Client: The target is the DUF86 domain-containing protein from Pseudanabaena sp. ABRG5-3: MLTWKQMLQRQEQAQRFLVIGEVEVAFWYLWGILEAAMRRQAMQVTITIERFPANSLINHLYSQGELSIEHFDQVRVIQTIRDRLIHGYQLPNLEEPTKHLQVLINELIAMWKI

The starting nanobody, numbered sequentially, is: QVQLVESGGGSVQAGGSLRLSCAASGSPSSRKVMAWFRQAPGKGREGVAVINDKTNYADAVKGRFTISQDNAKNTLYLQMNSLKPEDTAMYYCAATFFPFVLSIDDLIDFFKYWGQGTQVTVSS

Folding the sequences together gives this model.
Amino acid sequence: MLTWKQMLQRQEQAQRFLVIGEVEVAFWYLWGILEAAMRRQAMQVTITIERFPANSLINHLYSQGELSIEHFDQVRVIQTIRDRLIHGYQLPNLEEPTKHLQVLINELIAMWKI
Amino acid sequence: QVQLVESGGGSVQAGGSLRLSCAASGSPSSRKVMAWFRQAPGKGREGVAVINDKTNYADAVKGRFTISQDNAKNTLYLQMNSLKPEDTAMYYCAATFFPFVLSIDDLIDFFKYWGQGTQVTVSS
Repeated sequence: MLTWKQMLQRQEQAQRFLVIGEVEVAFWYLWGILEAAMRRQAMQVTITIERFPANSLINHLYSQGELSIEHFDQVRVIQTIRDRLIHGYQLPNLEEPTKHLQVLINELIAMWKI
Repeated sequence: QVQLVESGGGSVQAGGSLRLSCAASGSPSSRKVMAWFRQAPGKGREGVAVINDKTNYADAVKGRFTISQDNAKNTLYLQMNSLKPEDTAMYYCAATFFPFVLSIDDLIDFFKYWGQGTQVTVSS
């Protein structure tokens, strides 16, 4: 599982991909960071709760108060984008969602690292 | 939890006007992106208008429909003028906290909060 330091290093790599126009590669790097951050935080708070279905990580964090309603919606939109990319669909402008994903990651790490 | 309730639908003759309203509740933030969608019988749900920093409209409604909001009342509006029979549909209010707008044709999957809809029927 990625450490907070390794997540920062991967964010820097994703930014370099954005600069050279490799937007989809940057998106996959940032999605990996988002999932790692959510899983790390879920492990921190799940000790007191019976197990949740593994595919409900986002819903688990929201139900535990670890995501605001706004962050919950934003993560779900990013998941929708990920699902479209996995199934071979194109999105007209992936750059804007990818830049926002980096903002979202920074906000979540700031909340959870404390 | 975000709740959206539409009103103002009804029957009108072609060339007429209607104003739809959508009351939003359950969210502490006014930073949501709001939109109107519609679904005609036997067709998929399609984007009509979206409001964020700017407004965007489907080509079929440009110049006839106007989206607006009243932040003090947490209410979204759709003023529909010069109505045509092809505007007949169930109209839905929708919201997301994701701060971007893709093509209006792709918006439906990115809106996670929906009202139950209000029927608009335009007779010739």

Consultant: All structures and binding effects here are computer predictions, not laboratory measurements.

Client: What happens with binder Pro99 to Phe, in CDR3?

Consultant: It ranks lower. Proline rests against target His100, whereas the phenylalanine variant cannot be placed reliably. Proline's compact, rigid ring may suit this spot.

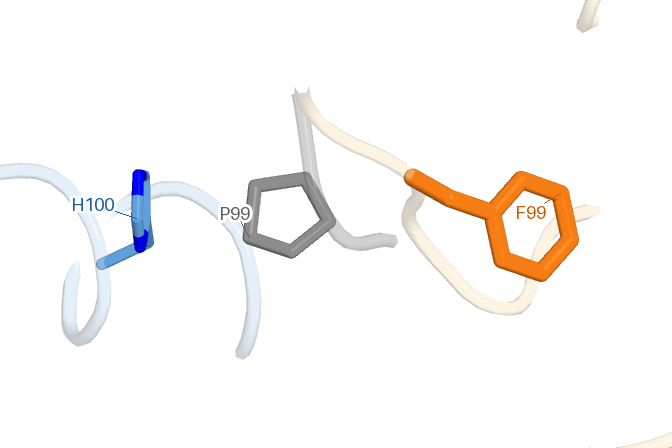
Pro99 to Phe overlaid on the earlier pose near His100, with the old side chain gray, the new orange and target residues blue. Here and below, any dashes link polar atoms that lie close in one sampled model; the description keeps to bonds found in a majority of the models.

Client: And Lys112 to Gly, also in CDR3?

Consultant: The modelled interface improves greatly, making this the current lead. Lysine lies against target Asp73, Arg76 and Val77 and hydrogen-bonds to Thr80; glycine only grazes Asp73 and Arg76. Binder Phe98 also loses its backbone bond to Asp73. Lost contacts don't explain a gain, but glycine may relieve crowding or free the backbone.

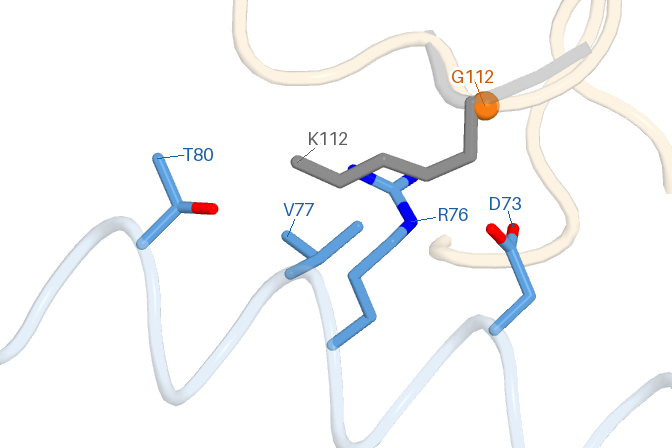
Lys112 to Gly beside target Asp73, Arg76, Val77 and Thr80.

Client: What about Asp109 to Pro, in the same loop?

Consultant: That is expected to reduce affinity. The backbone hydrogen bond to target Arg76 survives, but uncharged proline forfeits the salt bridge with Arg84, the likely cost.

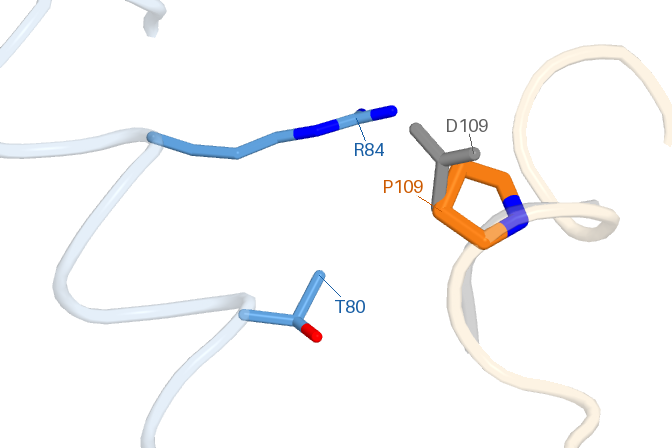
Asp109 to Pro near target Thr80 and Arg84.

Client: How does Gly112 to Ser fare?

Consultant: It ranks worse than the current lead, although serine adds a hydrogen bond to target Asp73 and binder Phe100 gains contact with target Pro97. Perhaps even a small side chain hinders the loop's fit.

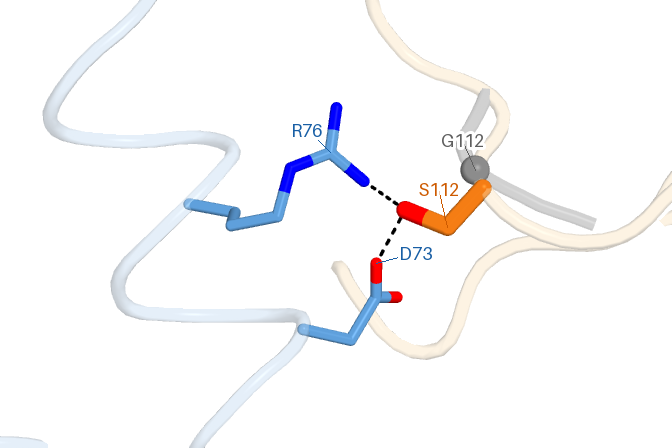
Gly112 to Ser beside target Asp73 and Arg76.

Client: Suppose CDR3 takes Val101 to Asn, Asp109 to Trp and Tyr113 to Asn together?

Consultant: The result is a far poorer predicted binder, with no dependable placement. Val101 has no lasting contact to lose, but the other swaps remove the charge paired with target Arg84 and the ring against Ile69 and Asp73. Their separate effects are unknown.

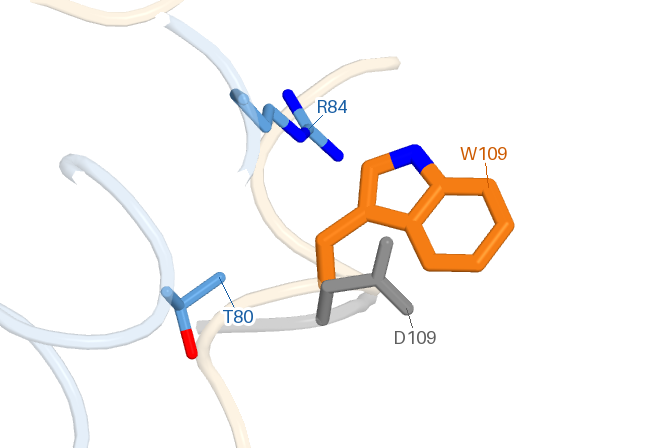
Asp109 to Trp overlaid on the earlier pose near target Thr80 and Arg84.

Client: What does Phe97 to Trp do in CDR3?

Consultant: The modelled interface deteriorates sharply. Phenylalanine sits against target Glu70 and Asp73, its backbone bonded to Asp73 and Gln74. Tryptophan moves to Val77, Ile78, Pro97 and His100, the patch binder Phe98 occupies in the current lead. The larger ring seems to shift the loop.

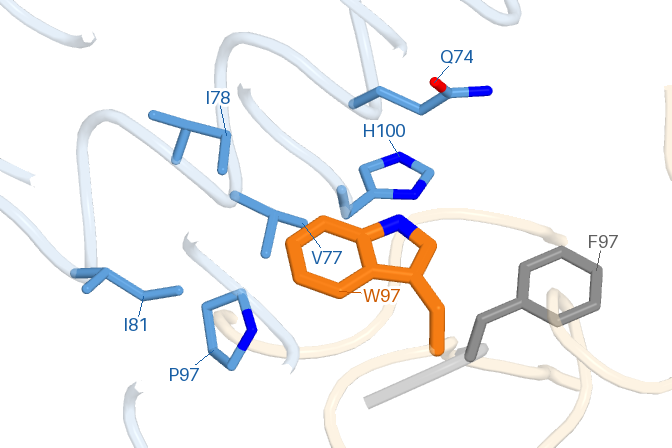
Phe97 to Trp, with the old binder overlaid on the new pose, near target Gln74, Val77, Ile78, Ile81, Pro97 and His100.

Client: And Phe97 to Arg?

Consultant: It ranks far lower, and its position on the target is uncertain. A positive charge might seem suited to target Glu70 and Asp73, but phenylalanine's size and shape apparently matter more.

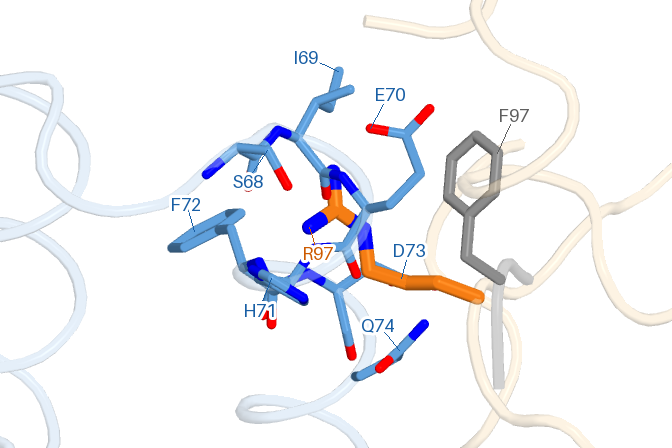
Phe97 to Arg overlaid on the earlier pose along target Ser68 through Gln74.

Client: How about Ser103 to Pro, further along CDR3?

Consultant: The ranking is essentially unchanged, so serine stays. Proline turns a glancing touch on target Pro92 into real packing, while binder Asp106 loses a salt bridge with Arg84. These may cancel.

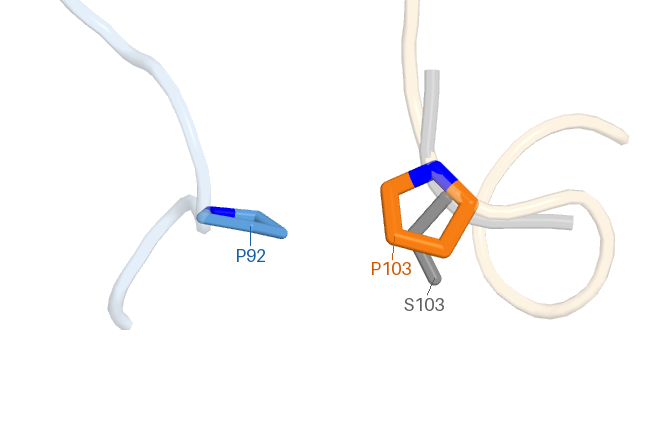
Ser103 to Pro beside target Pro92.

Client: What comes of combining Phe97 to Ile, Ser103 to Leu and Gly112 to Trp?

Consultant: They are expected to reduce affinity greatly, and no trustworthy complex emerges. Losing the ring beside target Glu70 and adding bulk beside Asp73 and Arg76 are plausible causes, but neither can be separated from the leucine near Pro92.

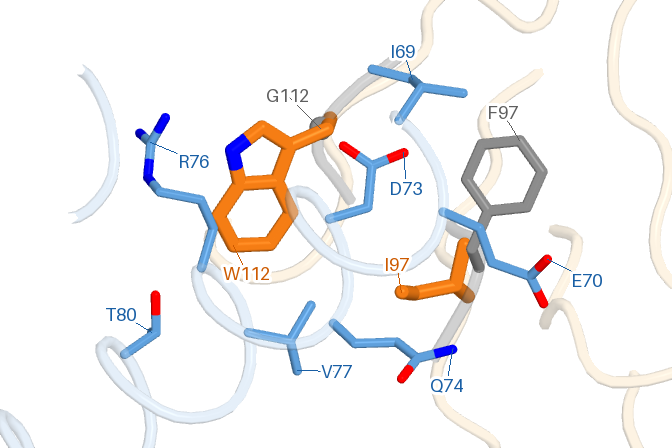
Phe97 to Ile and Gly112 to Trp near target Ile69, Glu70, Asp73, Gln74, Arg76, Val77 and Thr80.

Client: And Ser30 to Arg in CDR1, with Val101 to Ser and Leu102 to Trp in CDR3?

Consultant: This is a better predicted binder and becomes the current lead with all three swaps. None of the old residues holds a steady contact, nor does Arg30. Ser101, however, hydrogen-bonds to target Glu96 through both backbone and side chain. Trp102 spreads its broad ring over target Leu91, Pro92, Asn93 and Pro97 and bonds to Asn93's backbone.

Elsewhere, binder Asp106 trades its Arg84 salt bridge for contact with Pro92, and Phe110 leaves target Val77. The new CDR3 contacts probably outweigh those losses, though no single swap can take credit.

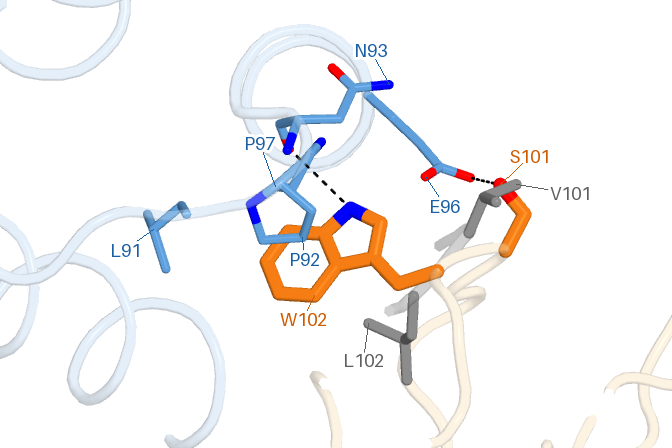
Leu102 to Trp and Val101 to Ser near target Leu91, Pro92, Asn93, Glu96 and Pro97.

Client: What about Pro99 to Leu?

Consultant: It ranks much worse. Proline nestles against target His100 and makes a backbone hydrogen bond to it; leucine merely brushes His100 and Glu96. Binder Phe100 gains contacts, but Val2 leaves target Ile69, Ser29 leaves Glu70, and Phe97 loses its backbone bond to Gln74. Such distant losses suggest proline holds the loop in shape.

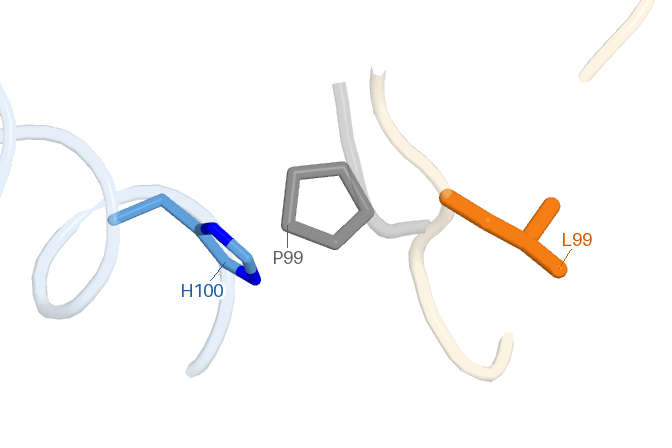
Pro99 to Leu beside target His100.

Client: Does Asp106 to Glu in CDR3 matter?

Consultant: The predicted ranking holds about level, and aspartate stays. Both acids lean on target Pro92, so the extra length appears to add nothing.

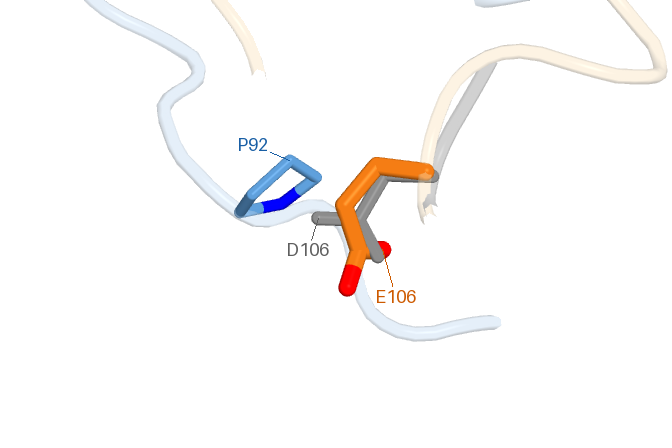
Asp106 to Glu beside target Pro92.

Client: Take Asp53 to Ser in CDR2, with Trp102 to Leu and Phe111 to Gln in CDR3.

Consultant: The modelled interface deteriorates severely, leaving no reliable binding arrangement. Asp53 has no consistent contact and Phe111 only skims target Arg76. Losing tryptophan's broad contact around target Pro92 is therefore a suspect, though the other swaps could disturb the nanobody itself.

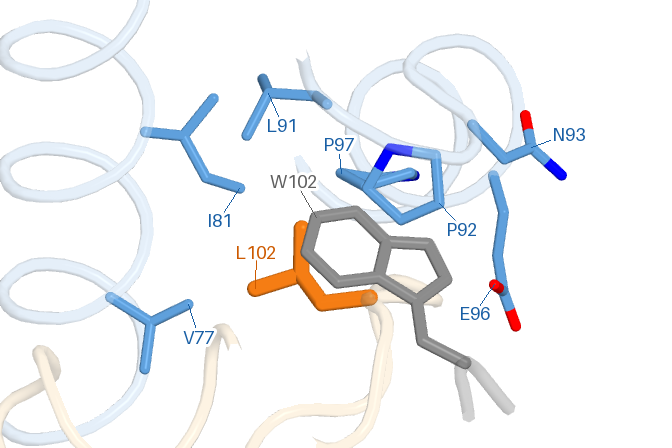
Trp102 to Leu overlaid on the earlier pose near target Val77, Ile81, Leu91, Pro92, Asn93, Glu96 and Pro97.

Client: What of Phe98 to Trp, Ser101 to Thr and Tyr113 to Arg?

Consultant: Together they rank far lower. Trp98 keeps phenylalanine's partners, target Gln74, Val77, Ile78, Pro97 and His100, and Arg113 adds a salt bridge with Asp73. Thr101 still bonds to Glu96, but no longer through its backbone. Binder Trp102 loses its bond to Asn93, Val2 leaves Ile69, and Asp109 stops resting against Arg84. Added bulk may unsettle the fit, with no one swap identifiable as the cause.

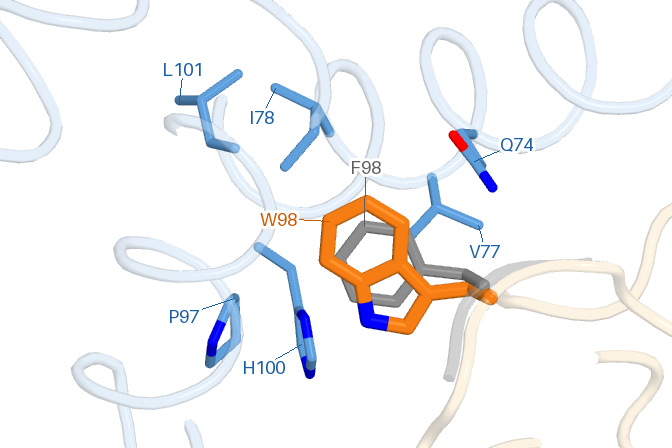
Phe98 to Trp among target Gln74, Val77, Ile78, Pro97, His100 and Leu101.

Client: And Thr96 to Gln, Pro99 to Leu and Gly112 to Phe, all in CDR3?

Consultant: The combination is a poorer predicted binder. Phe112 settles against target Asp73, Arg76 and Val77, but Gln96 lacks threonine's hydrogen bond to Asp73, and Leu99 abandons His100. Binder Phe97 also loses its backbone bond to Asp73. Leu99 is unfavorable alone, so it may contribute here.

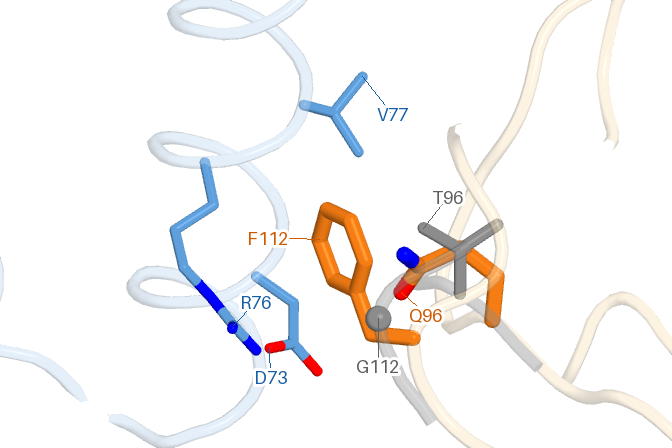
Gly112 to Phe and Thr96 to Gln near target Asp73, Arg76 and Val77.

Client: How does Gly112 to Ser do in the current lead?

Consultant: It ranks worse here too. Serine again bonds to target Asp73, but binder Phe110 loses its backbone bond to Arg76 and Val2 leaves Ile69. The extra bond seemingly comes at the expense of the surrounding fit.

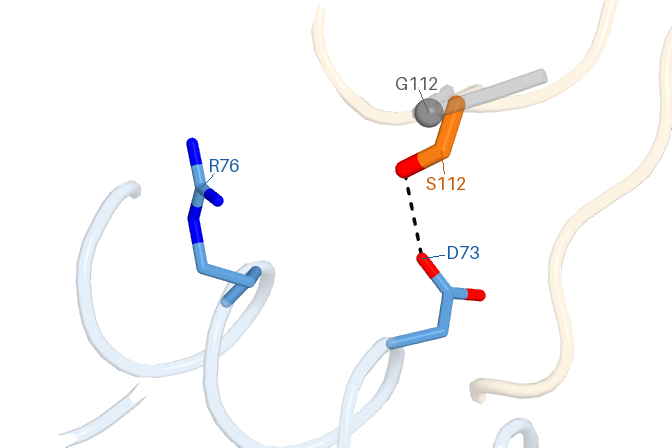
Gly112 to Ser next to target Asp73 and Arg76.

Client: What happens with Pro99 to Asn, Ser101 to Asn and Trp102 to Phe?

Consultant: They are expected to reduce affinity substantially, and the nanobody docks differently. Asn99 makes a backbone bond to target Asn93 instead of His100, while Asn101 and Phe102 find no stable partners. The holds on Glu96 and around Pro92 vanish together, so blame cannot be divided.

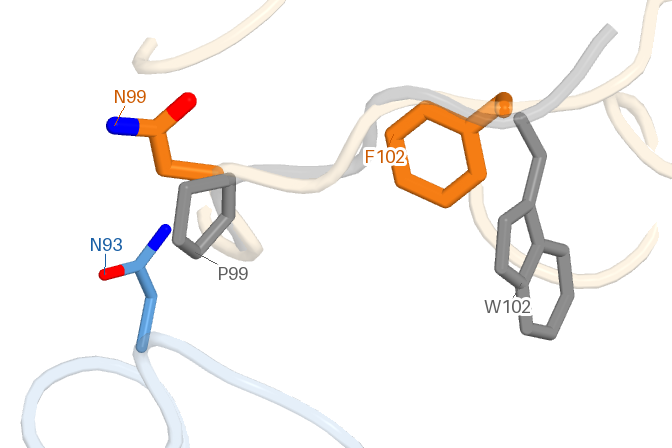
Trp102 to Phe and Pro99 to Asn near target Asn93, with the old binder overlaid on the new pose.

Client: Which design comes out best overall?

Consultant: The one carrying Ser30 to Arg, Val101 to Ser, Leu102 to Trp and Lys112 to Gly. It ranks far higher than the start, with a confidently predicted interface: QVQLVESGGGSVQAGGSLRLSCAASGSPSRRKVMAWFRQAPGKGREGVAVINDKTNYADAVKGRFTISQDNAKNTLYLQMNSLKPEDTAMYYCAATFFPFSWSIDDLIDFFGYWGQGTQVTVSS

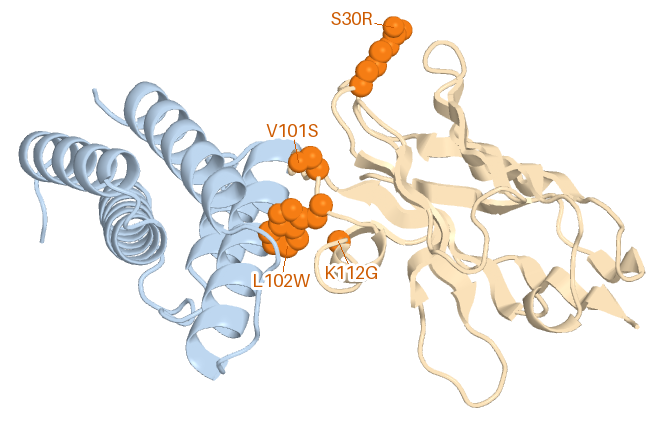
The final complex, with the target pale blue, the binder pale orange and side chains that differ from the start as orange spheres.

Client: So what does this target want from a binder?

Consultant: The predictions favor a CDR3 fitted closely along its helices. That means binder Thr96 bonding to target Asp73, Phe97 beside Glu70 and Asp73, Phe98 on the hydrophobic patch around Val77 and Ile78, and rigid Pro99 against His100. Acidic Asp109 pairs with target Arg84, while aromatic Phe110 and Tyr113 cover Ile81 and Ile69, respectively. Small, polar Ser101 at Glu96 and broad Trp102 on the loop around Pro92 are favored too, though only as part of a combined change.

Binder position 112 does best as glycine, while 103 and 106 tolerate the swaps tried. The predictions argue against replacing Phe97 or Pro99, removing the charge at 109, or adding a side chain at 112 just to gain a hydrogen bond.